Point mutations in a minibinder against a DUF11 domain-containing protein

Target, a DUF11 domain-containing protein from a Bacteroidota bacterium: MSQTVRVLGAGVGLLLVGAGCKREKKDAATDAGHGAVTTVEVLLTQGPDSVRGRYKDPDGPGGRPPTIDTLHPRPGVMYTYTLRVLNESGNPVEDLTAVITQEEKNTHRFFLLPQPDSLAQITPTDSDDLGRPVGAKGTWKQGPDTLPTGTVRIVLKHYLSPSDKNFGLERGSTDLDVTLPVQIRL

Starting minibinder, 70 residues: QPPPPGMRLSRVSDADLEEIVAFAPAGEREEYRKIFRQFPRGYVREVLAFLRANPDAAPAVLEEARRLFQ

The two are predicted to dock like this:
């Protein structure tokens, strides 16, 4: 008897849900190059010090393997982090970061996921219009040199709606999912 | 055929954005542009395919899109 919610929104929701079927494959060939990303950049700063790393993969499956920098932060430092999303295949280089973080911020979220969890404490400080993180900038408290190696996984989610963004990693499609090694400077 | 691209944002193209907002009344097009640019590209393409075949459904489709952003 508690199964009465199955048809909620069937009339109007069917239009948009049916339209949300996965048709992206057939349209990708006609839009070749649109939205292409070659590079995800992490920049850590504290005063005059900076740590930078890039994940570069212009070719995708079947092409050249990605070029991946290792991040070399100092132990115990409270850095500011910023992310950049770039297409470097053309001239000039296209910086896609502002589009994500301004015009599309209510349906996008970056996640920076350290492994192990204690490698760093990473906290976004940017917000969308509804007070949720965007994740393209924030703080990065580097862990101690007793666990000197790990990774940071960087995921960009694109949600169907602002309300879906409240469910974090559990909803949305994944636009970016890249991992950079971290070696704490000893 | 060129090889598949690597990483890609699922961002709506400018062409698709302008086509879909054209189904809205002229005075509401900027509001719908701000809404539709935030949807995934594939969703907008599916909605466009539906609207091309069913233009009389535009008020209902646009209302549902607005509801998703409330």
């Amino acid at each position: 008897m508690s199964q009465t919610v199955r048809v909620l929104g069937a009339g109007v929701g069917l239009l948009l849900v049916g339209a949300g079927c996965k048709r992206e494959k057939k349209d990708a060939a006609t839009d070749a190059g649109h939205g292409a990303v070659t590079t995800v950049e992490v920049l850590l700063t504290q005063g005059p010090d900076s740590v930078r790393g890039r994940y570069k993969d212009p070719d995708g499956p079947g092409g050249r393997p990605p070029t991946i920098d290792t991040l070399h932060p100092r132990p115990g430092v409270m850095y500011t982090y910023t992310l950049r999303v770039l297409n470097e295949s053309g001239n000039p280089v296209e910086d896609l970061t502002a589009v994500i973080t301004q015009e599309e911020k209510n349906t996008h979220r970056f996640f920076l996921l350290p492994q192990p969890d204690s490698l760093a404490q990473i906290t976004p400080t940017d917000s969308d219009d509804l007070g949720r993180p965007v994740g393209a900038k924030g703080t990065w408290k580097q862990g101690p040199d007793t666990l000197p190696t790990g990774t940071v996984r960087i995921v960009l989610k694109h949600y169907l709606s602002p309300s879906d963004k409240n469910f974090g990693l559990e909803r949305g499609s994944t636009d970016l999912d890249v991992t950079l090694p971290v070696q704490i400077r000893l | 055929q060129p090889p598949p691209p690597g990483m890609r944002l699922s961002r709506v193209s400018d062409a698709d954005l302008e086509e879909i907002v054209a189904f809205a009344p002229a005075g509401e097009r900027e509001e719908y542009r701000k809404i539709f640019r935030q949807f995934p590209r594939g969703y907008v393409r599916e909605v466009l395919a539906f609207l091309r075949a069913n233009p009389d459904a535009a008020p209902a489709v646009l209302e549902e899109a607005r509801r998703l952003f409330q």

The site combines a loop around target H34 and G35, nonpolar side chains at V37, L96 and I100, the acidic helical residues E103 and E104, and strand residues H158 and D175, with a loop continuing from Y159 through L160. The binder lays an extended loop, M7 to S13, across this surface and adds contacts from its helices and the loops beside them.

Every structure, and every gain, loss or neutral effect described here, is computed rather than measured. Each design carries one mutation and is compared with its parent, the best design up to that point.

1. F39→M gives a large predicted gain. In the loop between binder helices 2 and 3, the phenylalanine rests against target L160, whereas methionine only grazes L160 and H158. Elsewhere, binder R8 gains a backbone hydrogen bond with target D175, and binder M7 and F69 reach target V178 and S161, respectively, although binder R37 loses its salt bridge to target E103. A flexible nonpolar chain may let the surrounding interface settle better than a rigid ring does. This design becomes the parent.

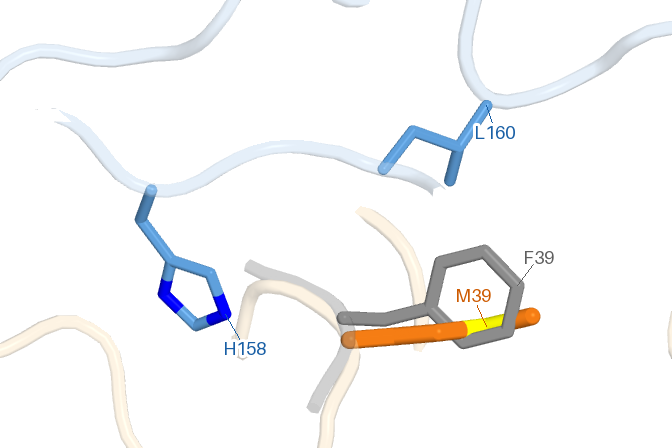
F39→M beside target H158 and L160, with the old side chain in gray, the new one in orange and target residues in blue. Only one of the repeated predictions is pictured each time, with dashes for its possible hydrogen bonds; a bond that most other predictions lack is treated as absent in the text.

2. With Y43→M, predicted affinity is much lower. The tyrosine, in binder helix 3, lies against target G13, L16 and L160, and the methionine variant cannot be placed reliably on the target. A broad ring probably spans these nonpolar surfaces better than a narrow chain.

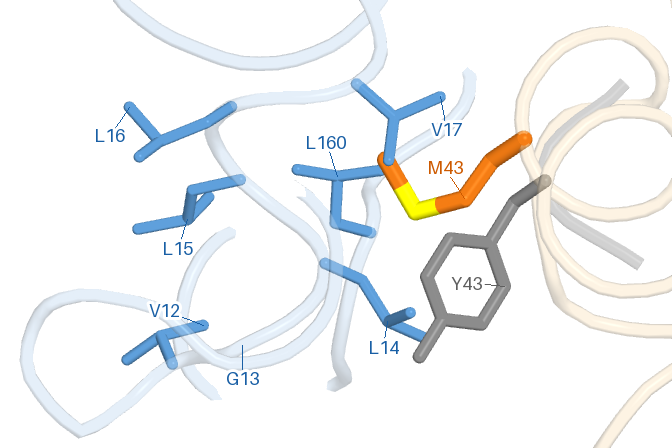
Y43→M with target V12 to V17 and L160.

3. S10→F is predicted to be very harmful. This serine in the extended loop hydrogen-bonds to target H158 and D175 through both its backbone and its side chain. Phenylalanine has no hydroxyl and is probably too bulky for this polar spot, and no dependable binding mode emerges.

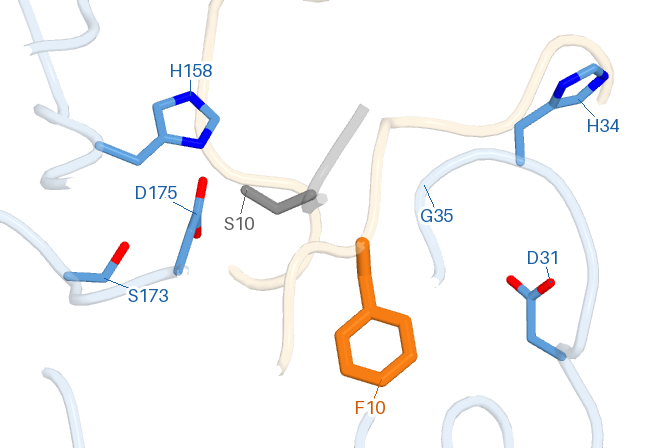
S10→F among target H34, G35, H158, S173 and D175.

4. L9→Y brings a large predicted loss. The loop leucine sits against target V37, L96 and I100 while its backbone bonds to G35. Tyrosine keeps the three nonpolar contacts and adds hydrogen bonds to target E104 and D175, but the binder shifts. The G35 bond disappears, as do the backbone bonds from binder M7 to target V37 and from binder S10 to target H158. The larger ring appears to push the loop out of alignment.

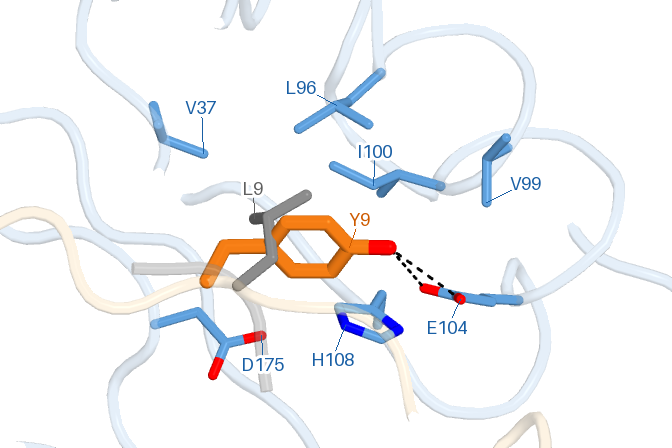
L9→Y with target V37, L96, I100, E104 and D175.

5. For L68→P, the outcome is a steep predicted loss. The leucine, in binder helix 4, touches target L160 and S161, and with proline the complex has no well-defined arrangement. Proline shortens the side chain and removes a backbone NH, so it may both reduce packing and distort the end of the helix.

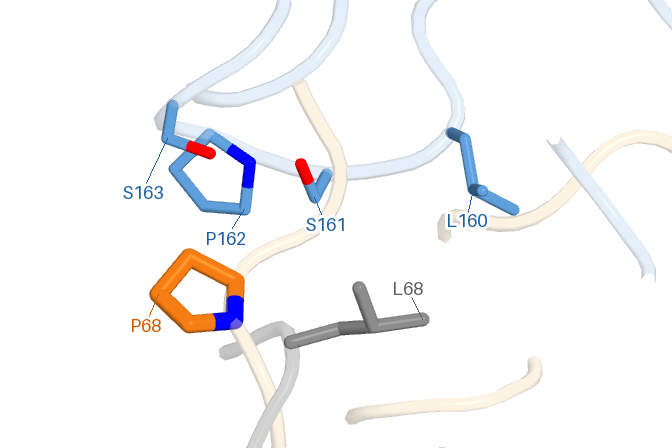
L68→P, laid onto the parent's pose, near target L160 to S163.

6. G6→K is predicted to be harmless, leaving affinity about the same. The loop glycine makes a backbone hydrogen bond with target D177, while lysine instead leans on target P61. There seems to be room for a long side chain here, but the parent is retained.

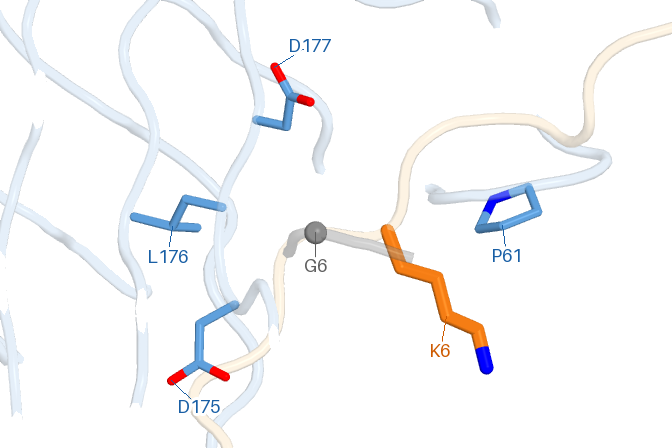
G6→K near target P61 and D175 to D177.

7. Predicted affinity is far lower with R37→N. In the parent, this arginine of binder helix 2 only brushes target E103 and E104, yet the asparagine variant finds no convincing fit. Such light contacts do not explain the size of the effect. Positive charge near the acidic pair may matter, or asparagine may weaken the helix.

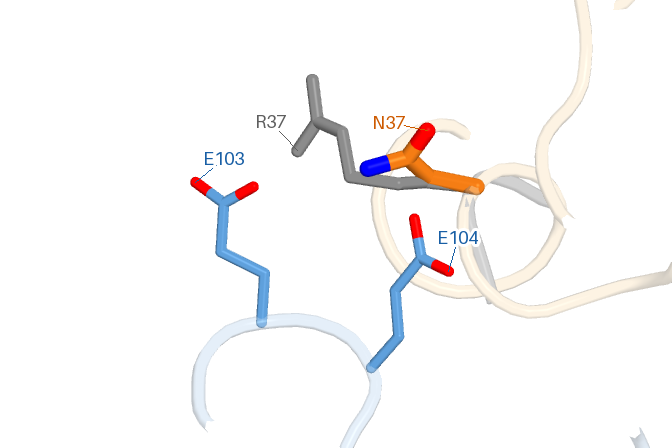
R37→N, laid onto the parent's pose, beside target E103 and E104.

8. F50→I produces a predicted loss. From binder helix 3, phenylalanine reaches T4, V5 and L8 near the target's N terminus, whereas isoleucine keeps no lasting contact with the target. Several small gains elsewhere accompany the loss of contact between binder R8 and target G35. The shorter, branched side chain probably lacks the reach of the ring.

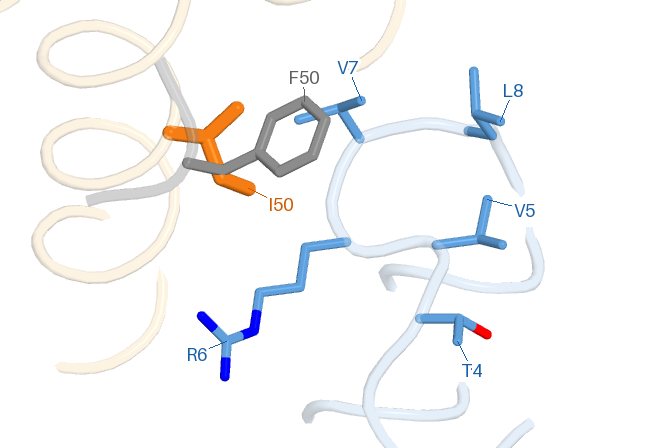
F50→I alongside target T4 to L8.

9. M39→Q is predicted to be strongly harmful. Methionine makes only glancing contact with target H158 and L160, but glutamine, of similar length, leaves the binder's placement uncertain. Since both phenylalanine and methionine support a defined complex, a polar amide is probably unwelcome beside the target leucine.

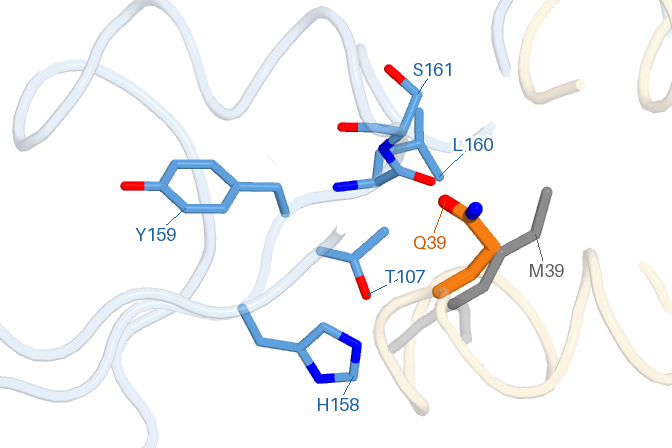
M39→Q, laid onto the parent's pose, with target T107 and H158 to S161.

10. With F69→Y, predicted affinity is lower. The phenylalanine, just beyond binder helix 4, contacts target T107, S161 and P162, and tyrosine keeps only T107 and P162. The backbone bond from binder R8 to target D175 also goes, along with the packing of binder R41 on target H34. The added hydroxyl finds no hydrogen-bond partner on the target and may disturb how the ring sits.

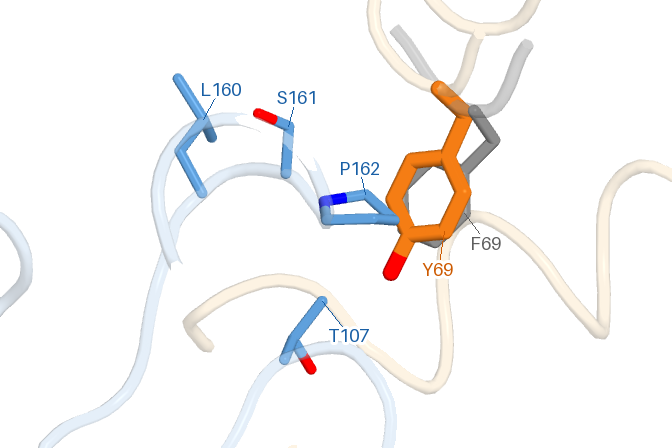
F69→Y with target T107 and L160 to P162.

11. A large predicted loss follows M7→E. In the extended loop, methionine nestles among target V37, T38, Y55 and V178, and its backbone bonds to V37. The glutamate variant yields no trustworthy model of the complex. Placing a carboxylate against this largely nonpolar patch, on an already acidic target surface, is likely to be costly.

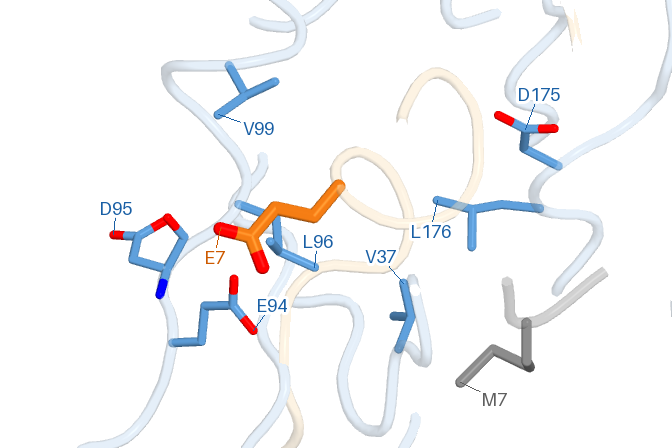
M7→E, laid onto the parent's pose, near target V37, L96, D175 and L176.

12. G6→N has essentially no effect on predicted affinity. Asparagine preserves the backbone hydrogen bond that glycine makes with target D177. Together with the lysine result, this suggests that the position tolerates polar side chains and that the bond is dispensable. The parent keeps its glycine.

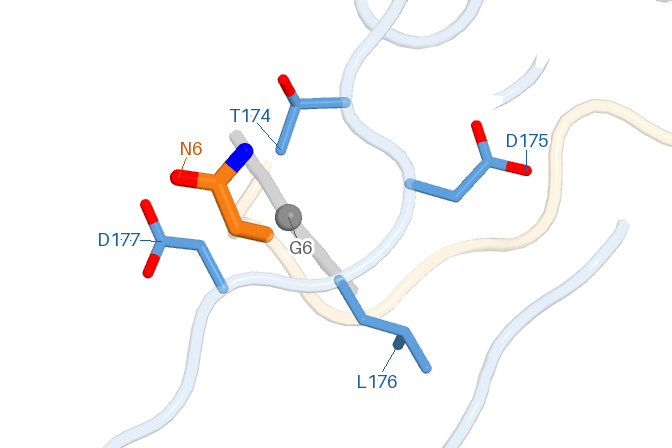
G6→N beside target T174 to D177.

13. V61→R is predicted to be helpful. The valine, in binder helix 4, packs against target L8, which arginine only skims. The binder shifts, and its E19 forms a salt bridge with target R23, while its M7 and R11 gain packing on target D57 and E104, respectively. The benefit seems to come from this repositioning, since the arginine itself does little at the interface. This design, carrying F39→M/V61→R, becomes the parent.

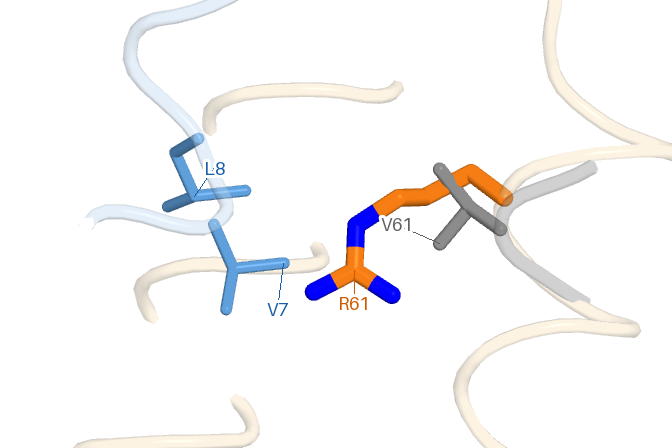
V61→R next to target V7 and L8.

14. R11→Q lowers predicted affinity sharply. This arginine of the extended loop lies along target V99 and E104, forms a salt bridge with E104 and bonds to H34 through its backbone. With glutamine, the binding geometry is unresolved. The shorter, neutral side chain cannot form the salt bridge, which probably helps to anchor the loop.

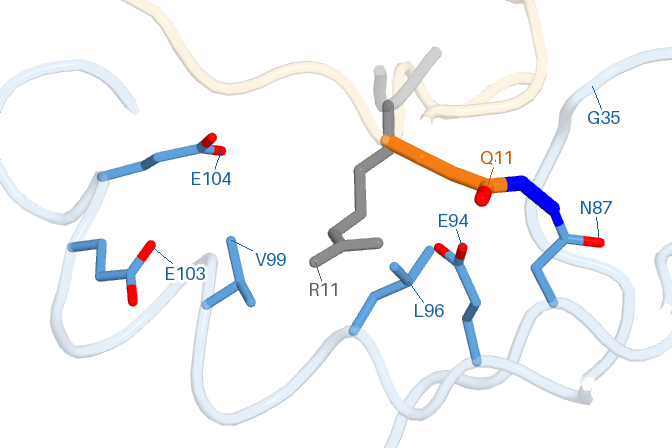
R11→Q with target G35, L96, V99, E103 and E104.

15. For Q38→L, predicted affinity is much lower. The glutamine, in binder helix 2, takes part in backbone hydrogen bonds with target T107 and H158, and the leucine variant has no reliable docked position. Backbone contacts alone do not explain this, although a branched, nonpolar side chain may sit poorly in these polar surroundings.

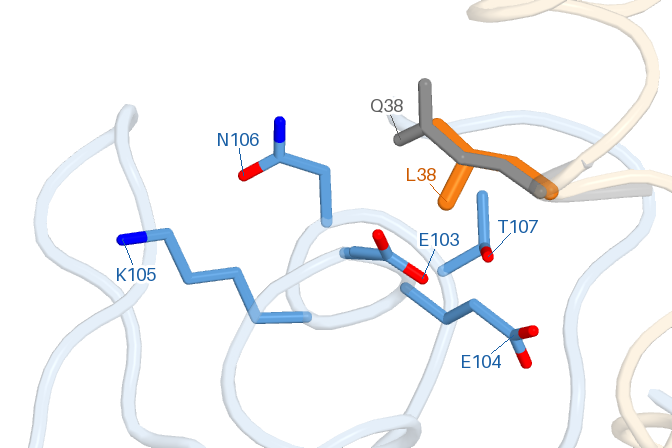
Q38→L, laid onto the parent's pose, near target E103 to T107.

16. P4→H results in a large predicted loss. Near the binder's N terminus, proline rests on target P66, whereas histidine makes only a faint contact with target D177. The binder moves, and its M7, R8 and L9 lose their hydrogen bonds to target V37, H34 and G35, respectively. A backbone bond gained between binder G6 and target D177 does not compensate. Proline's rigidity may help to steer the following loop into place.

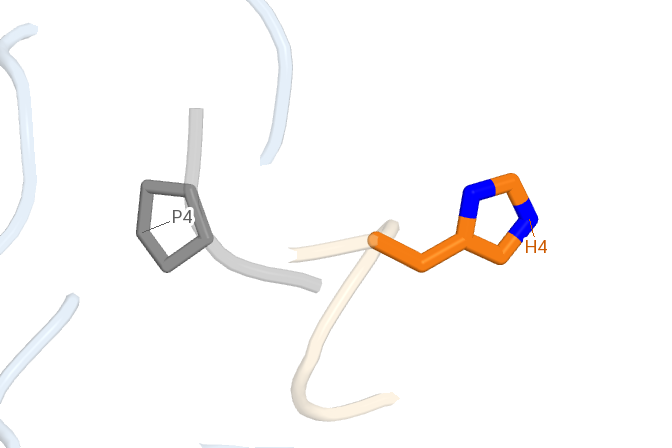
P4→H, with the parent laid onto the new pose and no target residue close enough to be drawn.

17. S10→L is predicted to be very harmful. Leucine gives up the serine's hydrogen bonds to target H158 and D175 and touches A36 instead. The binder is displaced, and again its M7, R8 and L9 lose their bonds to target V37, H34 and G35. As with phenylalanine, a larger nonpolar side chain seems unable to replace the small hydrogen-bonding one.

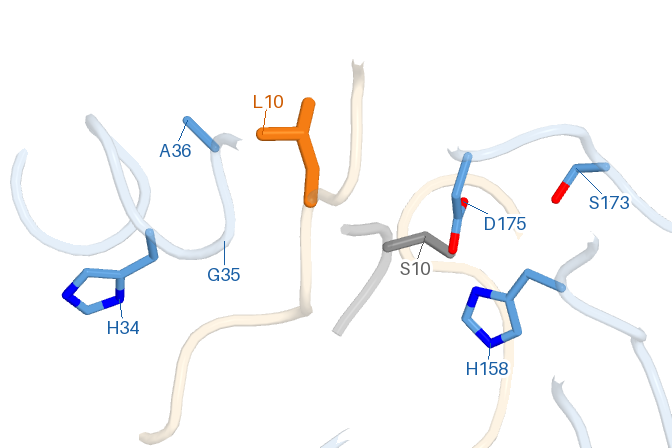
S10→L among target H34 to A36, H158, S173 and D175.

The best design overall is design 13, F39→M/V61→R. Its predicted affinity is much higher than that of the starting binder, and its interface is modelled with confidence.

Final sequence: QPPPPGMRLSRVSDADLEEIVAFAPAGEREEYRKIFRQMPRGYVREVLAFLRANPDAAPARLEEARRLFQ

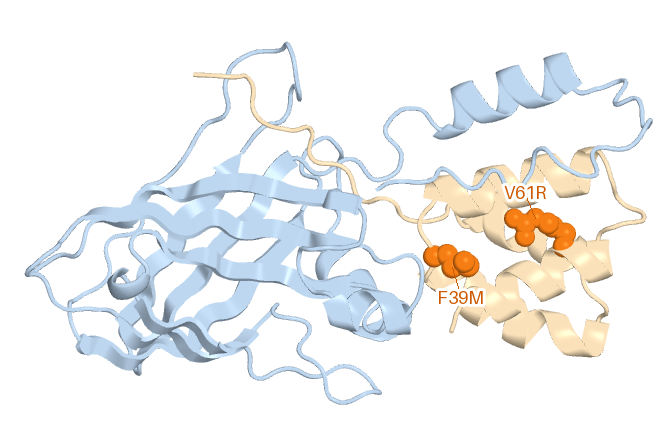
The final complex, with the target in pale blue, the binder in pale orange and the mutated side chains, M39 and R61, as orange spheres.

Against this target, the predictions favor an extended binder loop, positions 7 to 11, held by hydrogen bonds to target H34, G35, V37, H158 and D175. They favor methionine at 7 against target V37 and Y55, leucine at 9 against L96 and I100, a small hydroxyl side chain at 10 for H158 and D175, and arginine at 11 for E104. Proline at 4 appears to support this arrangement, while position 6 accepts glycine, lysine or asparagine.

Around target L160 and P162, the preferred binder side chains are largely nonpolar: flexible methionine at 39, tyrosine at 43, leucine at 68 and phenylalanine at 69. Arginine at 37 and glutamine at 38 suit the polar edge near target E103 and T107. Phenylalanine at 50 and arginine at 61 are also favored, the latter probably indirectly.

The changes to avoid, according to these predictions, are added bulk at 9 or 10, a negative charge at 7, a polar amide at 39, loss of the positive charge at 11 or 37, loss of the aromatic ring at 43 or 50, proline at 68 and an added hydroxyl at 69. New contacts appear to be worth little if they pull the extended loop away from its backbone hydrogen bonds.